# Editing a nanobody against a calcium-binding protein

The target, a calcium-binding protein: MTERDEEREERIKMEIIVDAYTQDEQAMGWHIYLEEMMDFPFEVRCIDEQEVSPLEEGETVRVIGKPSSEPSLRQQFVTIEWNDREFGVPLSQLEPVEASADTEQAVADWHYWLER

The starting nanobody: QVQLQESGGGLVAAGGSLRLSCAASGNTDDIVVYGWYRQAPGKERELVASIFETGPTGYADSVKGRFTISRDNAKNTVYLAMASLKPEDTAVYYCAAISADSGEFFFLGESNFAYWGQGTQVTVSS

Computed backbone of the complex, before any changes:
């Protein structure tokens, strides 16, 4: 039996997707929360290789922000510096490296949401 | 302006191999990603492999270990080597590309690919 994290569940329900009735409203709630809570810039490590991203597992890169809009209702993207370029990669493939408490909470909340 | 032309499709028995080619012409210097999409009858198009200008590659879970994307810069050609083919791989395969001049740059969506080939049919018989 898998226990739920009650504090995180409450935060998601009451802060992140409050009054969001559709998938696109929920995605907007997540976008706003993540952009506001993450303290840019911060370093991350890639934990999952994906066809939509150039990152290899174990690679460390610098997150510098979020895109102005999300390209997907099911994914949240962050903007990284990579090989002298800036582009968006899925937050789902990333894990913070020594980031602020607010940043680590936000990223952990997103990972928790994806696993539900 | 970039033009993409696929070739190498055909009929192959299950377990067999094919190599698709995508010849790129025009102003290819601004291309940052090449991708191979496929669309089976009645299904949505899906990205199966990508290769970035700097070398890194990505693969969908359904083709990992069986497909290999590569690029020959001298020929401006991208390849998809397909091995251990299954009937489920039957689809029209499209070459597509993302340009650096496309505004905000995301690797997720079909809409970020500005250039598309006409497609080449791959049919895997059981």
């Amino acid at each position: 039996m898998t226990e739920r994290d009650e504090e995180r569940e409450e935060r998601i329900k009451m802060e992140i997707i409050v009054d969001a009735y559709t998938q696109d409203e929920q995605a907007m709630g997540w976008h706003i929360y993540l952009e506001e809570m993450m303290d840019f810039p911060f370093e991350v490590r890639c934990i999952d290789e994906q066809e939509v991203s150039p990152l290899e597992e174990g690679e460390t890169v610098r997150v510098i922000g979020k895109p102005s809009s999300e390209p997907s209702l099911r994914q949240q993207f962050v903007t990284i510096e990579w090989n002298d370029r800036e582009f968006g990669v899925p937050l789902s493939q990333l894990e913070p490296v020594e980031a602020s408490a607010d940043t680590e909470q936000a990223v952990a909340d997103w990972h928790y949401w994806l696993e539900r | 302006q970039v033009q993409l032309q696929e070739s190498g499709g055909g009929l192959v028995a299950a377990g067999g191999s094919l190599r698709l080619s995508c010849a790129a012409s025009g102003n290819t210097d601004d291309i940052v990603v090449y991708g191979w999409y496929r669309q089976a009858p009645g299904k949505e198009r899906e990205l199966v492999a990508s290769i970035f200008e700097t070398g890194p590659t990505g693969y969908a879970d359904s083709v990992k270990g069986r497909f290999t994307i590569s690029r020959d810069n001298a020929k401006n050609t991208v390849y998809l080597a397909m091995a251990s083919l299954k009937p489920e791989d039957t689809a029209v395969y499209y070459c597509a590309a993302i340009s650096a001049d496309s505004g905000e740059f995301f690797f997720l969506g079909e809409s970020n690919f500005a250039y598309w080939g006409q497609g080449t049919q791959v049919t895997v018989s059981s």

The site spans target strands carrying Phe77, Trp82 and Arg85 to Gly88, plus loops including Glu51 to Pro54. The binder meets it with CDR2, CDR3 and framework Leu47. Numbering runs sequentially along each chain. All structures and binding changes here are computed, and none is confirmed by measurement.

## E104Q

Is E104Q worth synthesizing for tighter binding?

Result: Probably not; predicted binding looks unchanged. In CDR3, Glu104 has no lasting target contact, and neutral glutamine only grazes the target's Arg85 and Glu86. The starting design stays.

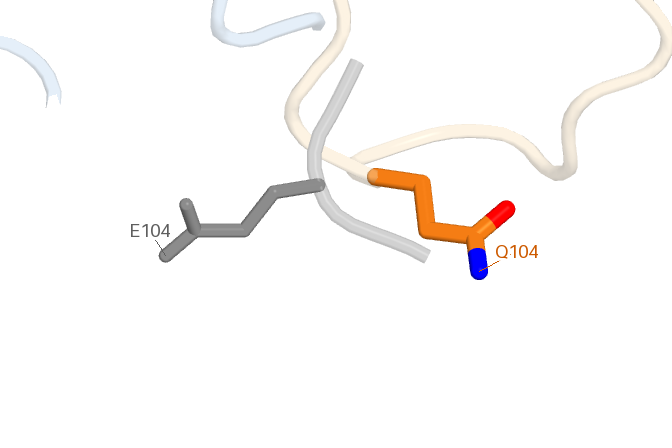
E104Q, with the old binder overlaid on the new pose: old side chain gray, new orange, and target residues blue, though none is near enough to appear. Each close-up shows one of several predicted models, with close polar atoms joined by dashes; the text follows the consensus of the predictions, so the two can differ.

## E53P/T54G/E104F

Does E53P/T54G/E104F weaken the interaction?

Result: No, it is predicted to tighten, making this the best design so far. In CDR2, Pro53 trades glutamate's salt bridge with target Arg85 for contact with target Trp82. Gly54 gives up threonine's faint contacts, and Phe104 finds no stable partner. Proline against an aromatic ring may help, but no single replacement can be credited.

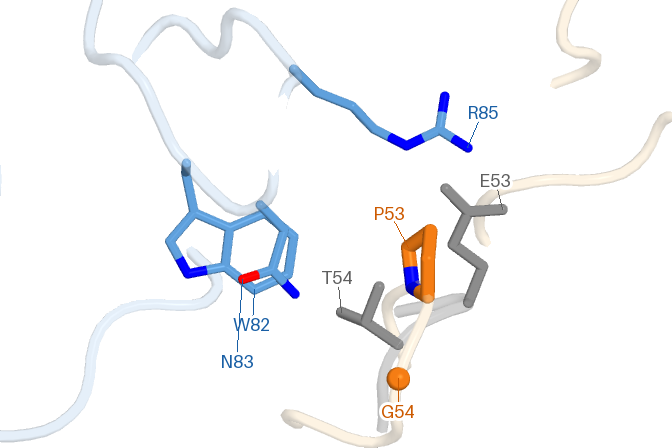
E53P and T54G beside target Trp82, Asn83 and Arg85.

## P56M

Does P56M strengthen binding?

Result: No, predicted binding gets weaker. Methionine keeps this CDR2 proline's contacts with target Pro54 and Trp82 and also reaches target Glu56. The contacts alone don't explain the decline. Pro56 stays.

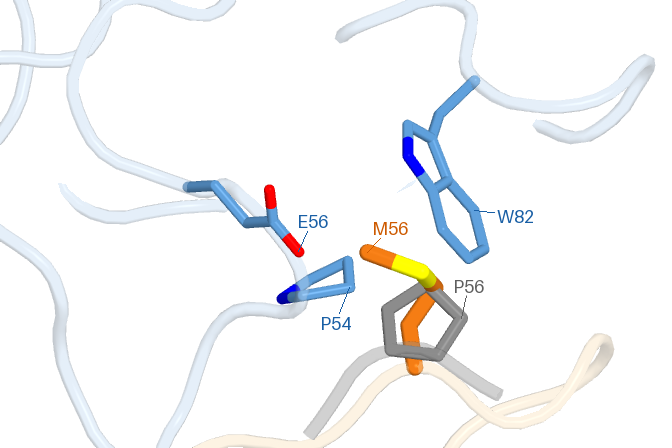
P56M with target Pro54, Glu56 and Trp82.

## P53R/G58A/F105W

Is P53R/G58A/F105W worth making?

Result: No, it is expected to bind worse and is dropped. Arg53 puts a positive charge near target Arg85, a likely repulsion. Ala58 meets target Glu51, while Trp105 shifts from the target's Phe87 to its Pro67, Pro71 and Gly88. Binder Lys64 gains a salt bridge to target Glu49, but binder Ser50 loses its hydrogen bond to target Glu51.

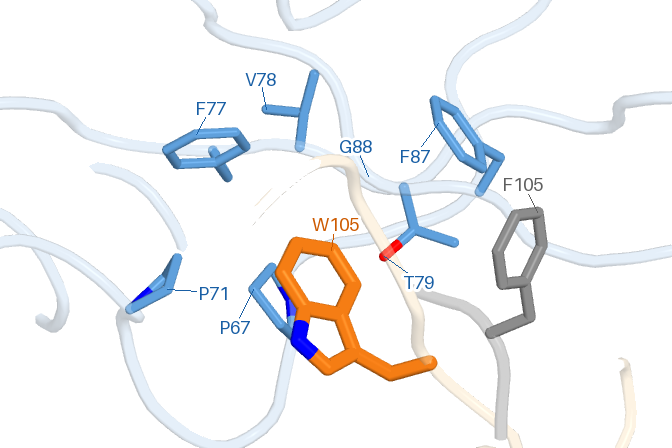
F105W among target residues including Pro67, Pro71, Phe87 and Gly88.

## F52G/G58P/F106I

Does F52G/G58P/F106I weaken the interaction?

Result: Yes, severely in the prediction, and it is set aside. No reliable binding arrangement emerges. Gly52 removes a CDR2 ring that lay against target Ser53, Pro54, Trp82 and Phe87. Pro58 constrains a flexible position, and Ile106 alters a residue whose backbone bonded to target Gly88. Any of these could contribute.

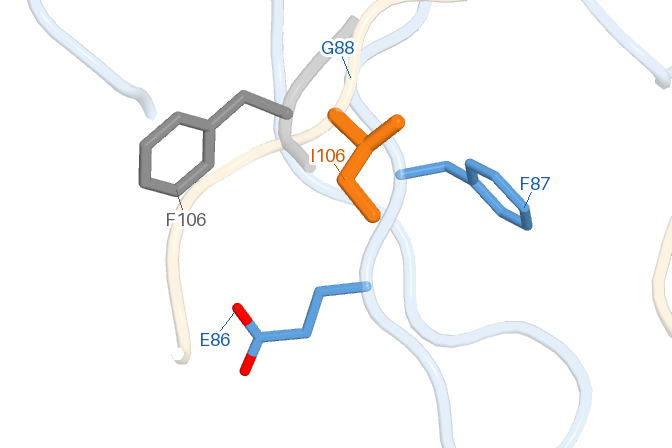
F106I beside target Glu86, Phe87 and Gly88.

## F107Q

Does F107Q strengthen binding?

Result: Yes, predicted binding is much stronger, and this becomes the best design so far. In CDR3, Phe107 lay against target Pro71, Phe77 and Gly88. Glutamine keeps the latter two and hydrogen-bonds to target Ser69, suggesting that this spot suits a polar tip. Binder Val32 and Pro53 also settle against target Arg85, and binder Val33 against target Phe87.

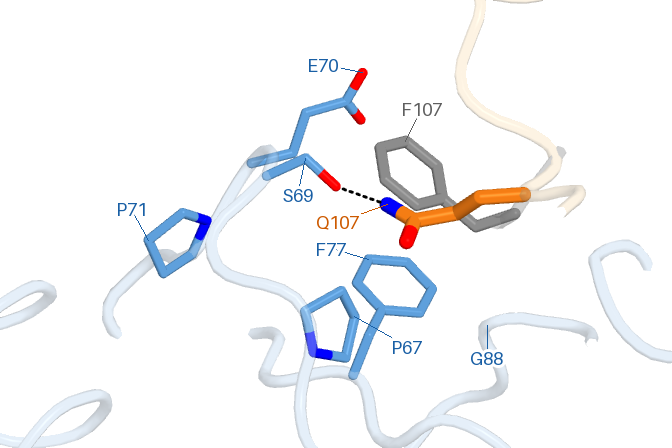
F107Q with target residues including Ser69, Pro71, Phe77 and Gly88.

## F105V

Is F105V worth synthesizing?

Result: No, it is predicted to bind far worse. Phe105 now rests against target Pro67, Thr79 and Glu86 to Gly88. Valine, apparently too short for this surface, loses Pro67 and only skims the rest. Phe105 stays.

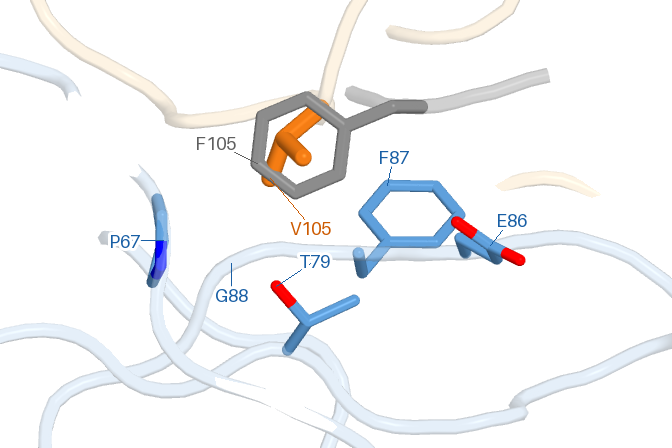
F105V against target Pro67, Thr79, Glu86, Phe87 and Gly88.

## G109L

Does G109L weaken the interaction?

Result: No, the modelled interaction tightens, and Leu109 joins the best design so far. Glycine made no lasting contact from this CDR3 position. Leucine reaches target Glu70 and Phe77, plausibly burying more nonpolar surface.

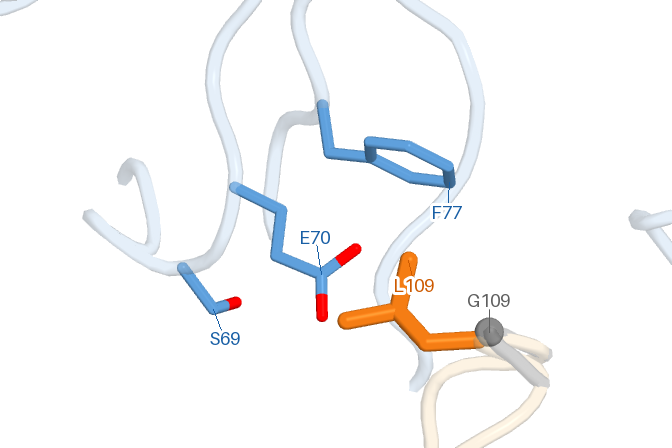
G109L near target Ser69, Glu70 and Phe77.

## F106S

Does F106S strengthen binding?

Result: No, predicted binding is far weaker, with no dependable placement on the target. Phe106 lies against target Arg85 and Phe87 while its backbone hydrogen-bonds to target Glu86 and Gly88. Serine could make those bonds too, so side-chain bulk probably helps hold the pairing in place. Phe106 stays.

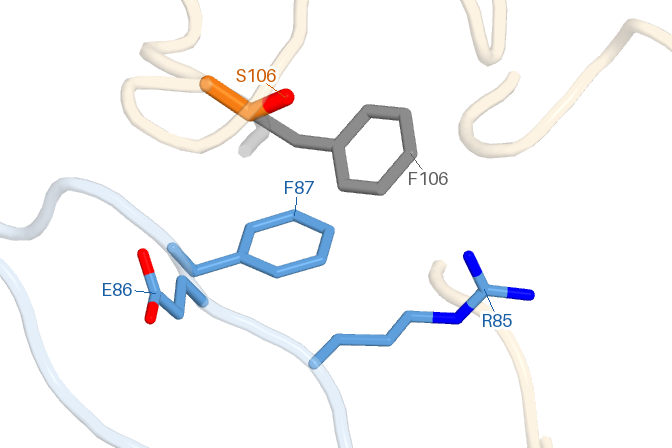
F106S beside target Arg85, Glu86 and Phe87.

## V33T/P56G/L109K

Is V33T/P56G/L109K worth making?

Result: No, it is expected to bind much worse and is discarded. Thr33 brings a hydroxyl to CDR1's contact with target Phe87, Gly56 removes the ring touching target Pro54 and Trp82, and Lys109 puts a charge where leucine met target Phe77. Each erodes a nonpolar contact in principle, but the modelled complex is too uncertain to say which matters.

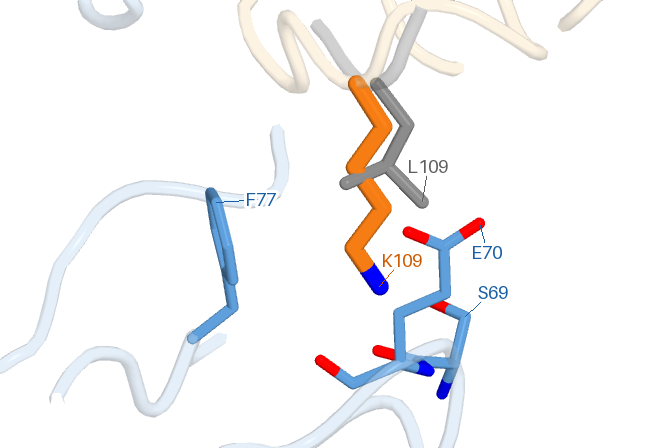
L109K overlaid on the earlier design's pose, near target Ser69, Glu70 and Phe77.

## P56N

Does P56N weaken the interaction?

Result: No, the predicted interaction is essentially unaffected. Asparagine keeps the contacts with target Pro54 and Trp82 and adds a hydrogen bond to that proline's backbone. Compared with methionine, a compact residue seems better tolerated here. Pro56 stays.

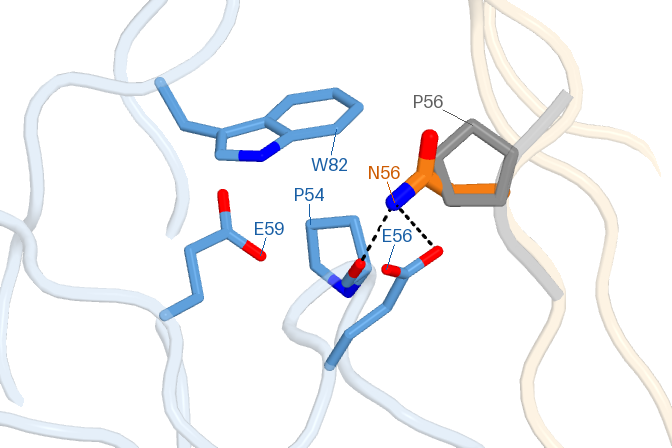
P56N with target Pro54, Glu56, Glu59 and Trp82.

## V33N/F52Y/F105W

Does V33N/F52Y/F105W strengthen binding?

Result: No, predicted binding falls sharply, and the variant is dropped. All three original residues touch target Phe87. Asn33 adds polarity, Tyr52 a hydroxyl and Trp105 bulk, which together may disrupt that cluster. No trustworthy arrangement is found to check this against.

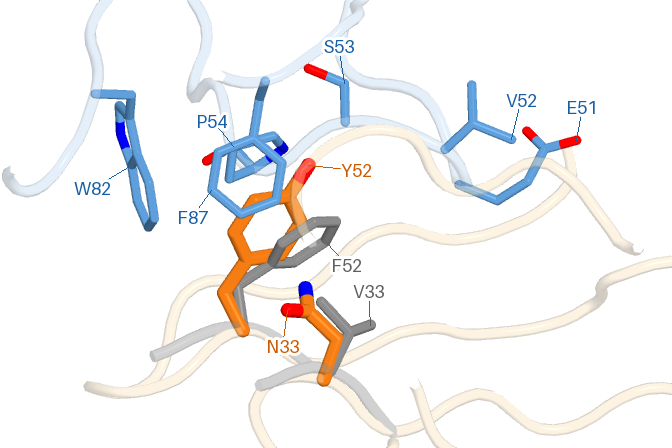
F52Y and V33N overlaid on the earlier design's pose, with target residues including Pro54, Trp82 and Phe87.

## S50G/F105L/F106I

Is S50G/F105L/F106I worth synthesizing?

Result: No, it is predicted to bind worse and is not kept. Gly50 loses serine's hydrogen bond to the backbone of target Glu51, though binder Tyr59 gains one. Leu105 keeps most of phenylalanine's contacts but misses target Gly88. Ile106 preserves both side-chain contacts and backbone pairing, while binder Phe104 loses a backbone bond it had acquired with target Glu86.

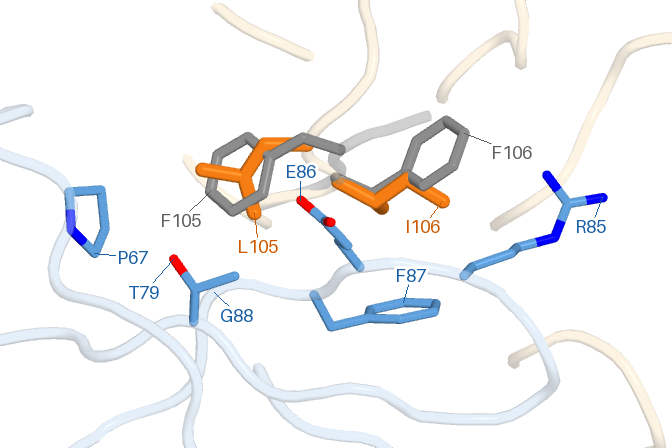
F105L and F106I against target Pro67, Thr79 and Arg85 to Gly88.

## V32L/F52Y/L108V

Does V32L/F52Y/L108V weaken the interaction?

Result: Yes, greatly in the model, so it is rejected. Leu32 keeps target Arg85 and reaches target Phe87, which binder Val33 no longer touches. Tyr52 hydrogen-bonds to the target backbone at Glu51 and Ser53 but leaves target Trp82. Val108 still meets target Val52. The new bonds apparently fail to offset the disturbed packing.

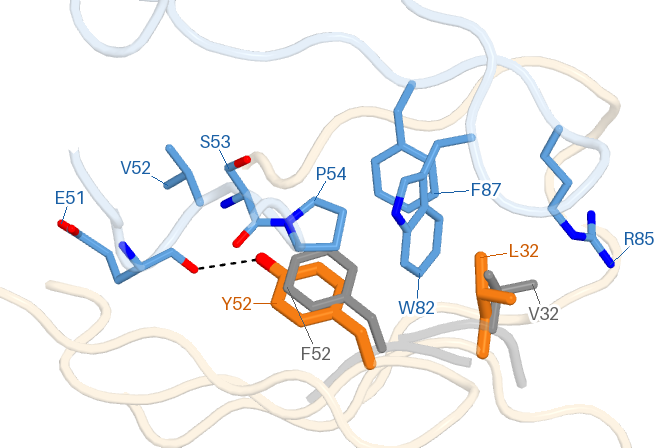
F52Y and V32L with target residues including Glu51, Ser53, Trp82, Arg85 and Phe87.

## L108W

Does L108W strengthen binding?

Result: No, computed binding gets far weaker. Like leucine, tryptophan touches target Val52, but binder Phe104 and Phe105 lose their hold on target Glu86, and binder Pro53 leaves target Arg85. The larger ring may push CDR3 out of position. Leu108 stays.

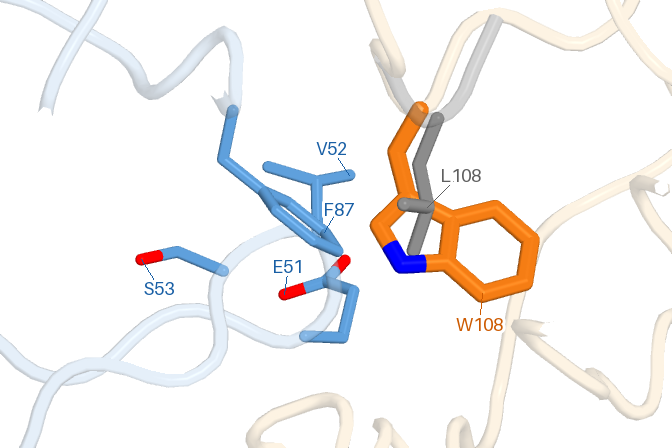
L108W beside target Glu51, Val52, Ser53 and Phe87.

## What the predictions favor

The best design overall carries E53P/T54G/E104F/F107Q/G109L. It has a confidently modelled interface and is predicted to bind far better than the start.

Its sequence: QVQLQESGGGLVAAGGSLRLSCAASGNTDDIVVYGWYRQAPGKERELVASIFPGGPTGYADSVKGRFTISRDNAKNTVYLAMASLKPEDTAVYYCAAISADSGFFFQLLESNFAYWGQGTQVTVSS

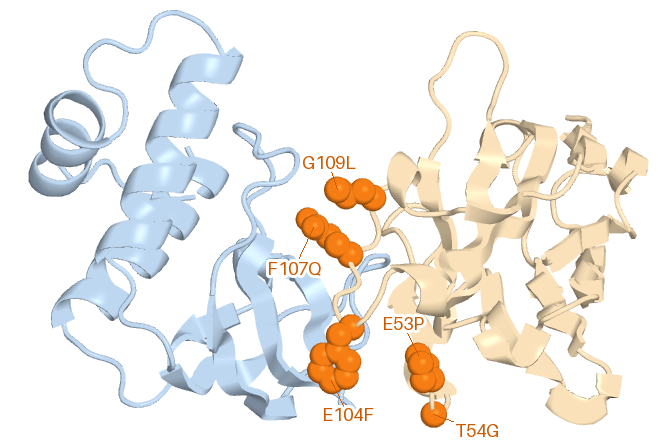
The final complex, target pale blue and binder pale orange, with side chains that differ from the start as orange spheres.

The predictions favor a CDR3 that pairs its backbone with the target's Glu86 to Gly88 strand, through binder positions 104 and 106, with phenylalanine at 105 and 106 covering the surface. Binder Val33 and Phe52 complete the nonpolar cluster around target Phe87. Further along CDR3, they favor glutamine at 107 to reach target Ser69, leucine at 108 against target Val52, and leucine at 109 against target Phe77. In CDR2, Ser50 bonds to the target backbone, Pro53 rests on target Arg85, and position 56 accepts proline or asparagine.

They argue against valine at binder position 105, serine at 106, tryptophan at 108 and methionine at 56. Replacing Phe52 or placing arginine at binder position 53 also looks risky, though both were tried only alongside other replacements.